# Nanobody variants against a truncated hemoglobin

The target is a truncated hemoglobin from Cyclobacteriaceae.

Target sequence: MNEFQTVYQAIGEEKIKELAKYFYEGVAQNEALRALYPSDLEAAEERLFLFLLQVFGGPTTYSEQRGHPRLRMRHLEWAIDDNMRNHWLSTMFTAMDKISVEQNIKELMMSYFVKVANHMINQ

Starting nanobody, numbered sequentially along the chain: EVQLVESGGGLVQPGRSLTLSCAASGFTVSRYLMGWYRQAPGKQRELVAAIFRGTTAYADSVKGRFTISRDNAKNSIYLQMNSLRPEDTALYYCAAILNSAGKIYWGQGTQVTVSS

Backbone model:
């Protein structure tokens, strides 16, 4: 069951890329969420992919790019109330359901997303 | 009409257990993201447990103590709460996120009070 120390080691980069792809497909279909994102979802998808890689124990590219002074995406502000937090979480869980990963790994990832959703407190 | 009706709250001593129930009508619980949220006085509402299709997820504060489950025949979800602590005192809500319309349906809540 626990052959790996990180989610990244267990499922690899390709599954995380698929997750980011399916998440933003879901954003495109959710008018409330879509309104919070810039017109270029591809850039937002790439940043989510890099974020997830790092969070799940992969490359630290996301932190390296976030040090850049012209980092411009405001995607972390999309969860400003209970309804939007729940739209985000539902979209992420739907994307999780579309990727093929072992059930206990999926549960670990979804529990992390519950933590993220609960801490999406923007001023 | 979509309805969610919570039950099972009450006053209990620390270390004891409670089971919350949420009966749903107007939709099929197995097809949607269902969750238990709680709101303690002066705090923001937090998601403590979620179930989607066959997968469950928990907030760190309740992991290992709380178990969400679903009974499709009764169109209901449950929250088994073990080893209750005073900080679990809150109004507990059942919630459903239904389809592409993106509406979130809330029950009226059931109070859980953990006190000596």
């Amino acid at each position: 069951m626990n052959e790996f120390q990180t989610v990244y080691q267990a499922i690899g980069e390709e599954k995380i890329k698929e997750l980011a792809k399916y998440f933003y497909e879901g954003v495109a279909q959710n008018e409330a969420l879509r309104a919070l994102y810039p017109s270029d979802l591809e850039a937002a998808e790439e940043r989510l992919f890099l974020f997830l890689l790092q969070v799940f124990g992969g490359p630290t590219t996301y932190s390296e790019q976030r040090g850049h002074p012209r980092l411009r995406m405001r995607h972390l502000e999309w969860a400003i109330d209970d309804n939007m937090r729940n739209h985000w979480l539902s979209t992420m869980f739907t994307a999780m359901d579309k990727i093929s990963v072992e059930q206990n790994i999926k549960e670990l990832m979804m529990s992390y997303f519950v933590k993220v959703a609960n801490h999406m407190i923007n001023q | 009409e979509v309805q969610l009706v919570e039950s099972g709250g009450g006053l209990v001593q620390p270390g004891r257990s409670l089971t919350l129930s949420c009966a749903a009508s107007g939709f099929t619980v197995s097809r949607y993201l269902m969750g238990w949220y709680r709101q303690a006085p002066g705090k923001q509402r937090e998601l403590v447990a979620a179930i989607f299709r066959g997968t469950t997820a928990y907030a760190d504060s309740v992991k290992g103590r709380f178990t969400i489950s679903r009974d499709n025949a009764k169109n209901s979800i449950y929250l088994q709460m073990n080893s209750l602590r005073p900080e679990d005192t809150a109004l507990y809500y059942c919630a459903a996120i239904l389809n592409s319309a993106g509406k979130i349906y809330w029950g009226q809540g059931t109070q859980v009070t953990v006190s000596s």

All structures and binding effects described here are predicted by computation, and none is measured in the laboratory.

## CDR1 and the central target helix

In the L33R variant, predicted recognition of the target is far poorer than in the starting design. The binder's L33, in CDR1, rests against target L89, S90 and F93, whereas the arginine variant cannot be placed reliably on the target. Burying a charge in this largely nonpolar patch is probably costly. The starting sequence remains the working design.

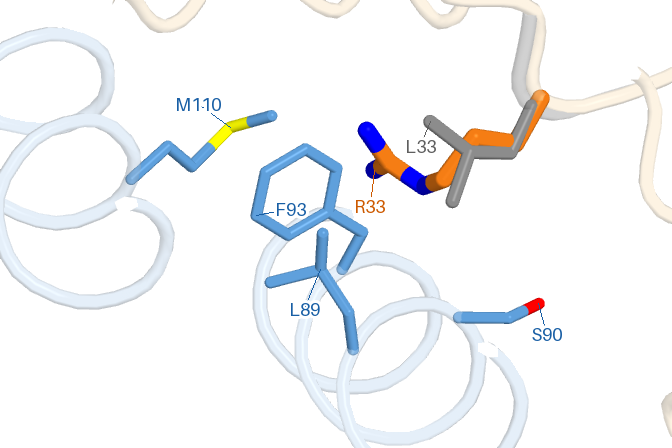
L33R laid onto the earlier pose near target L89, S90, F93 and M110, with the old side chain gray, the new one orange and target residues blue. These views use one predicted model apiece and draw its polar contacts as dashes; the description keeps to bonds found in a majority of the models.

## The CDR2 and CDR3 contacts

If the binder takes on T55S and L98D, its engagement with the target is expected to be enhanced. In CDR2, serine keeps threonine's hydrogen bond to target Q103 and its contact with M110, but gives up K106 and E107. In CDR3, D98 grazes target H87, where leucine has no steady partner. Neither mutation can be credited separately, and both enter the working design.

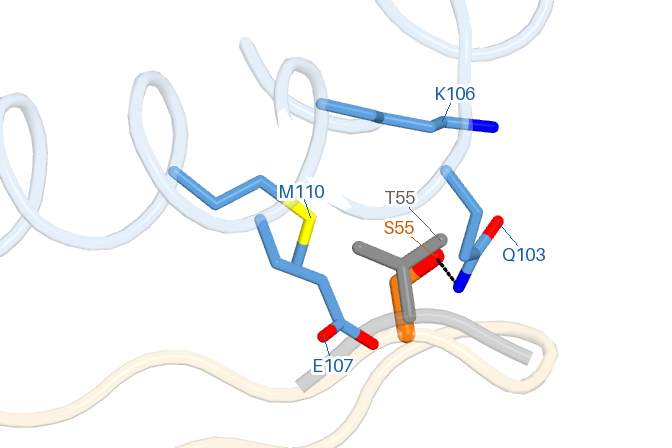
T55S beside target Q103, K106, E107 and M110.

The computed binding outcome for A50L, relative to the working design, is a loss. Leucine at this CDR2 position presses against target F93, which alanine only brushes, but binder A57 and Y58 lose their contacts with target S111. The extra bulk may displace the neighboring strand, and A50 stays.

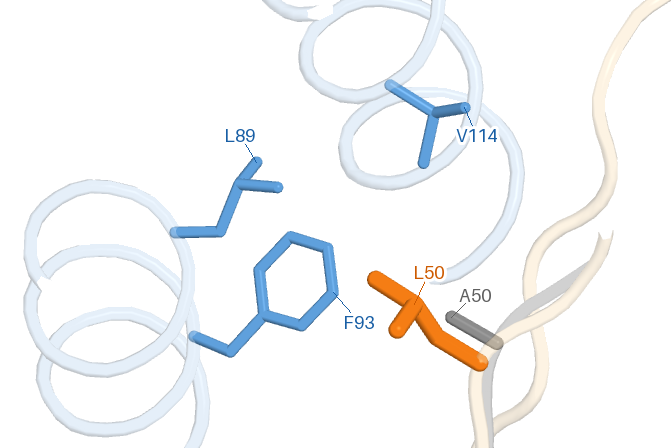
A50L with target L89, F93 and V114.

With N99S in place, the binder is predicted to bind about as well as the working design. In CDR3, N99 hydrogen-bonds to target N30, H87 and T91 and lies against S90. Serine offers just a hydrogen bond to S90, so the asparagine's network seems to add little net benefit. The mutation is not kept.

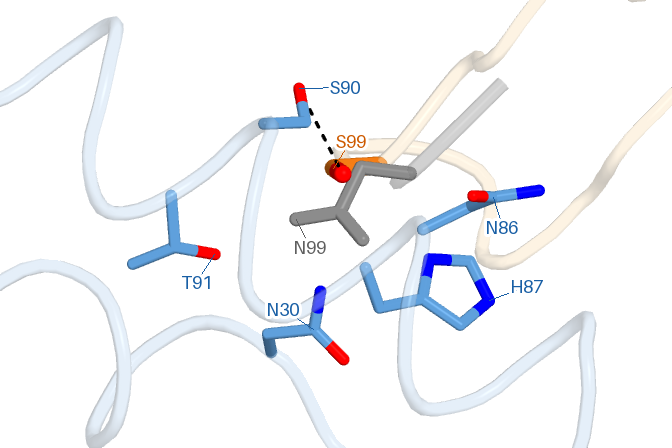
N99S among target N30, N86, H87, S90 and T91.

In the variant combining A57F and I104V, modelled recognition is far poorer than in the working design. A57 in CDR2 sits against target M110 and S111, and I104 in CDR3 against target N83 and N86. The variant yields no dependable binding geometry and is set aside. Crowding by the phenyl ring is plausible, although this pair cannot separate the two effects.

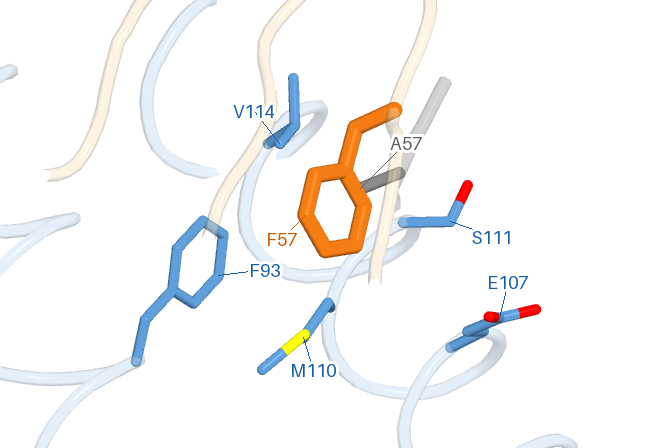
A57F near target F93, E107, M110, S111 and V114.

## CDR2 and the surface around target M110

If the binder acquires T56H, its engagement is predicted to stay about level with the working design. The backbone hydrogen bond to target E107 persists, and histidine adds a side-chain bond to the same residue. That bond may do little more than replace one to water. T56 is retained.

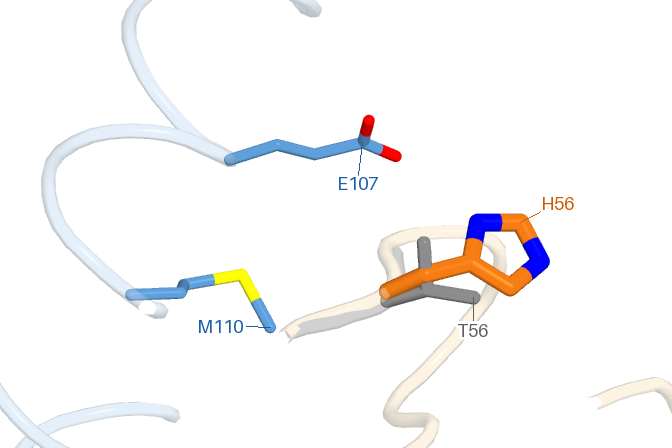
T56H beside target E107 and M110.

For S55F with A59V, the predicted outcome against the working design is a loss. Phenylalanine spreads across target Q103, K106, E107 and M110 but cannot make serine's hydrogen bond to Q103. Valine, like alanine, only skims target V114 and N118. The missing bond may matter, though neither mutation is isolated here, and neither is kept.

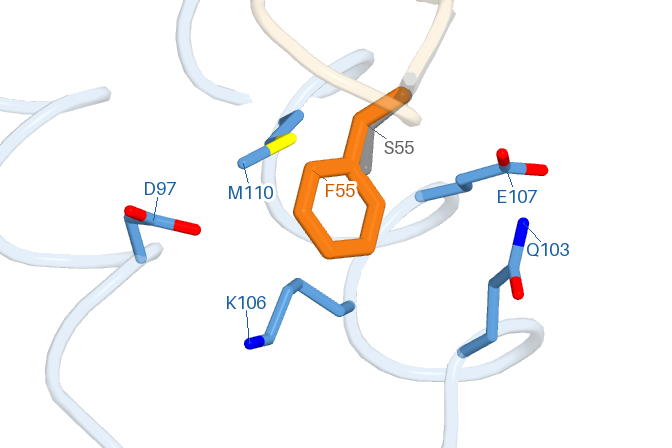
S55F with target D97, Q103, K106, E107 and M110.

Carrying F52I, the binder is expected to bind less well than the working design. The F52 ring lies against target F93 and T94, whereas isoleucine makes only a glancing contact with M110. Other binder contacts shift, with A57 gaining target F93 but losing S111. The ring's reach and flat face appear useful, so F52 stays.

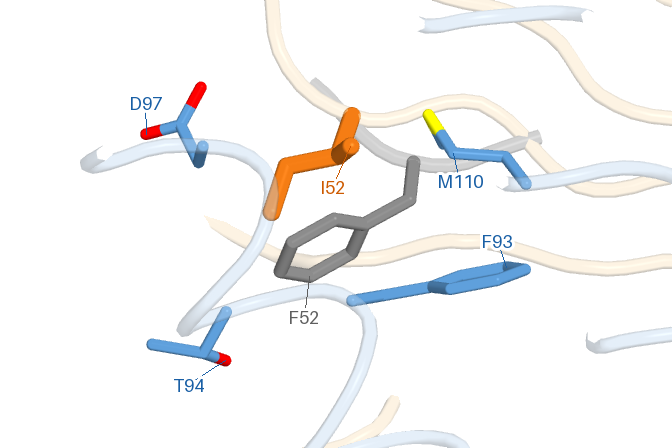
F52I near target F93, T94, D97 and M110.

In the A57V variant, computed recognition is far poorer than in the working design. Alanine's methyl group fits against target M110 and S111, and with valine no credible complex emerges. This single mutation suggests that the binder passes too close to the helix to admit a branched side chain. A57 is retained.

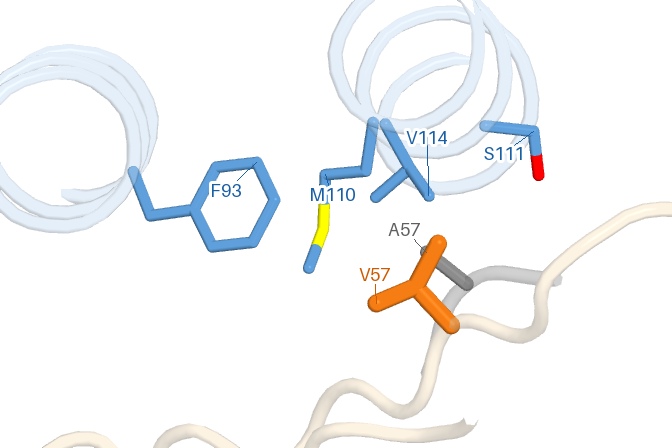
A57V facing target F93, M110, S111 and V114.

If the working design takes on S55Y, its engagement is predicted to be impaired. Tyrosine covers target Q103, K106, E107 and M110, trading serine's hydrogen bond to Q103 for one to K106. Both aromatic replacements thus add contact yet belong to poorer variants, which suggests that a small hydroxyl-bearing residue suits this site. S55 stays.

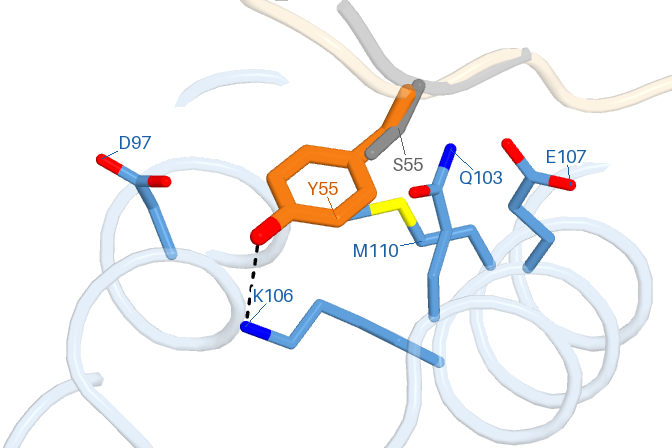
S55Y alongside target D97, Q103, K106, E107 and M110.

## CDR1 and CDR3 along the central helix

The modelled binding outcome for L33F, compared with the working design, is a gain. Phenylalanine meets the same target residues as leucine: L89, S90 and F93. Elsewhere, binder I97 gains contact with target S90, binder I104 reaches target H87, and binder W106 hydrogen-bonds to target N83. The larger ring probably fills the nonpolar patch more fully, without the charge that arginine brings. L33F joins the working design.

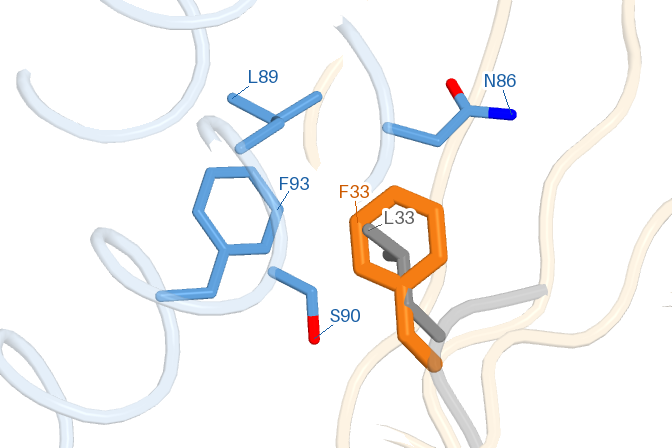
L33F against target N86, L89, S90 and F93.

With I104T in place, the binder is predicted to bind better than the working design. Isoleucine leans on target N83, N86 and H87, all polar. Threonine hydrogen-bonds to both asparagines and adds a backbone bond to N83, plausibly a better chemical match. Binder W106 loses its bond to target N83, while binder D60 gains a salt bridge to target K115. I104T is carried forward.

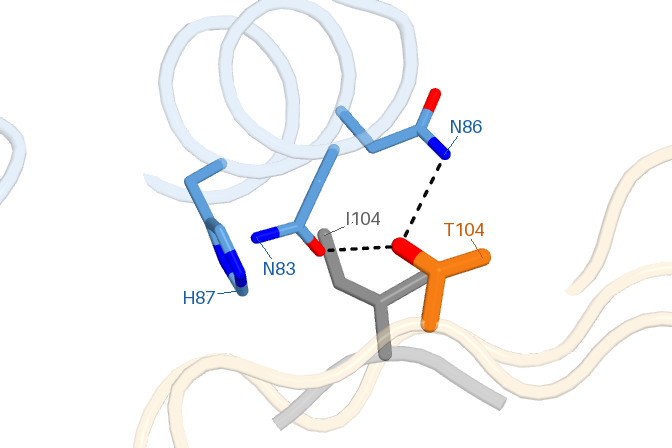
I104T beside target N83, N86 and H87.

In the I97T variant, expected recognition is poorer than in the working design. I97 in CDR3 touches target N86, and threonine reaches H87 and S90 as well. However, binder T104 loses its side-chain hydrogen bonds to target N83 and N86, and binder D60 loses its salt bridge. Isoleucine may help hold the loop in a bonding position, and it is retained.

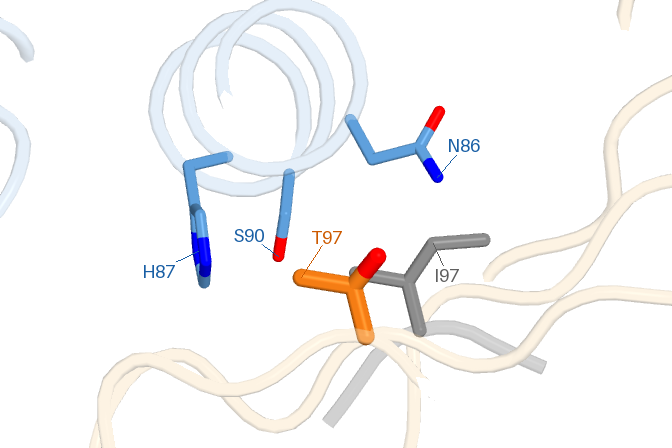
I97T with target N86, H87 and S90.

If the working design acquires G102Q, its modelled engagement is roughly preserved. The backbone hydrogen bond from this CDR3 position to target H87 survives, and glutamine adds contact with target N30, while binder S55 loses its bond to target Q103. There seems to be room for a side chain but little reward, and G102 stays.

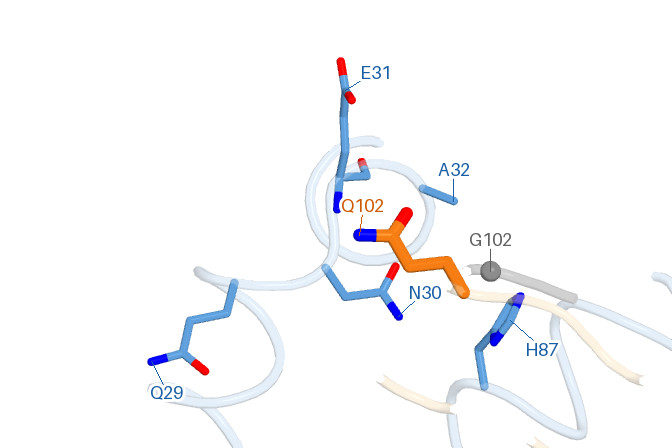
G102Q near target Q29, N30, E31, A32 and H87.

## The loops flanking the nonpolar patch

For R53K with A59L, both in CDR2, the predicted outcome against the working design is a wash. Lysine reproduces arginine's contact and salt bridge with target D97, suggesting that either positive side chain serves. Leucine, like alanine, scarcely reaches target V114 and N118, and binder D60 loses its salt bridge to target K115. Neither mutation is adopted.

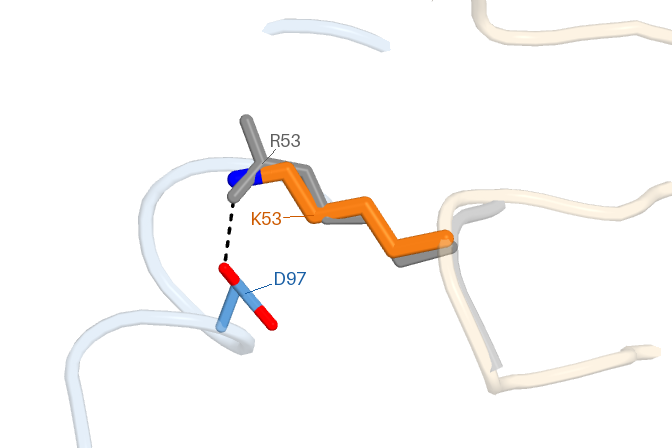
R53K opposite target D97.

Bearing F52Y and A57L, the binder is expected to bind far less well than the working design. Tyrosine keeps target F93 but loses T94, and leucine keeps M110 but exchanges S111 for V114. Binder G54 and T56 lose their backbone bonds to target Q103 and E107. Bulk at position 57 may pry CDR2 away, consistent with A57V, although F52Y could contribute. Both are set aside.

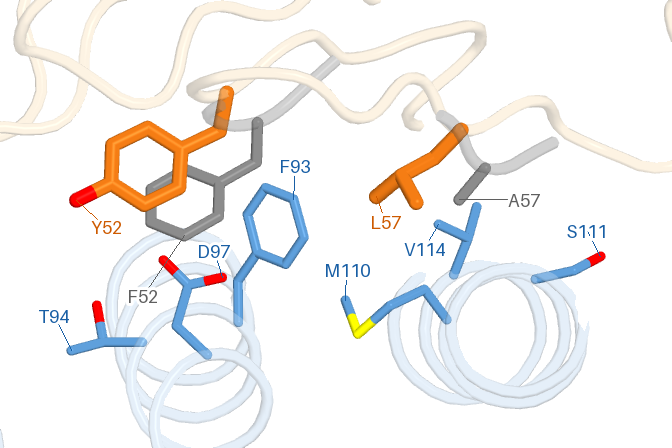
F52Y and A57L with target F93, T94, D97, M110, S111 and V114.

When N99S is made in the current working design, predicted recognition is about equal to that of its parent. Asparagine's hydrogen bonds to target H87 and T91 again give way to a serine bond to S90. This CDR3 position seems to accept either polar residue in both backgrounds, and N99 remains.

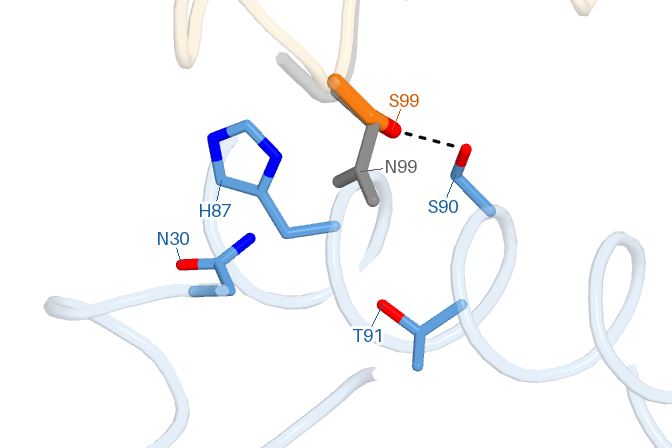
N99S near target N30, H87, S90 and T91.

## The interface as a whole

The best design of the series carries L33F, T55S, L98D and I104T. Its interface is modelled with confidence, and its predicted binding is far better than that of the starting design.

Final sequence: EVQLVESGGGLVQPGRSLTLSCAASGFTVSRYFMGWYRQAPGKQRELVAAIFRGSTAYADSVKGRFTISRDNAKNSIYLQMNSLRPEDTALYYCAAIDNSAGKTYWGQGTQVTVSS

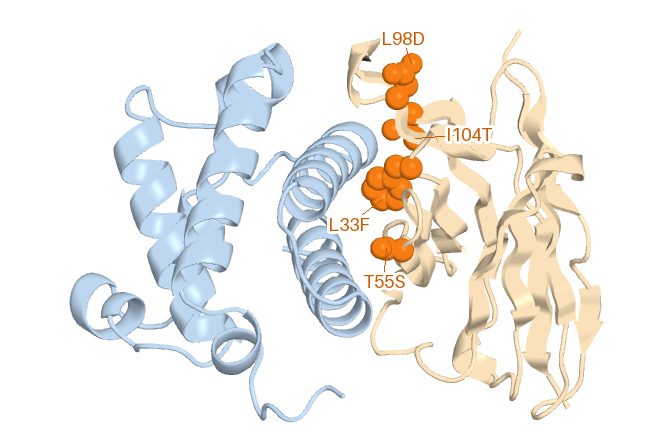
The final complex, with the target pale blue, the binder pale orange and side chains that differ from the start as orange spheres.

The predictions favor phenylalanine at binder positions 33 and 52, covering the patch around target F93. Beside it, they favor a compact CDR2, with alanine at 50 and especially 57, a small hydroxyl-bearing residue at 55, and a backbone close enough to bond with target Q103, E107 and S111. Either arginine or lysine at binder position 53 can pair with target D97.

In CDR3, they favor threonine at 104, facing target N83 and N86, and isoleucine at 97, while positions 99 and 102 tolerate the replacements tried. The binder's framework also contributes through Y37, Q44, R45, L47, D60 and W106, though no variant tests these. The predictions argue against arginine at 33, added bulk at 50 or 57, an aromatic ring at 55 and loss of the ring at 52.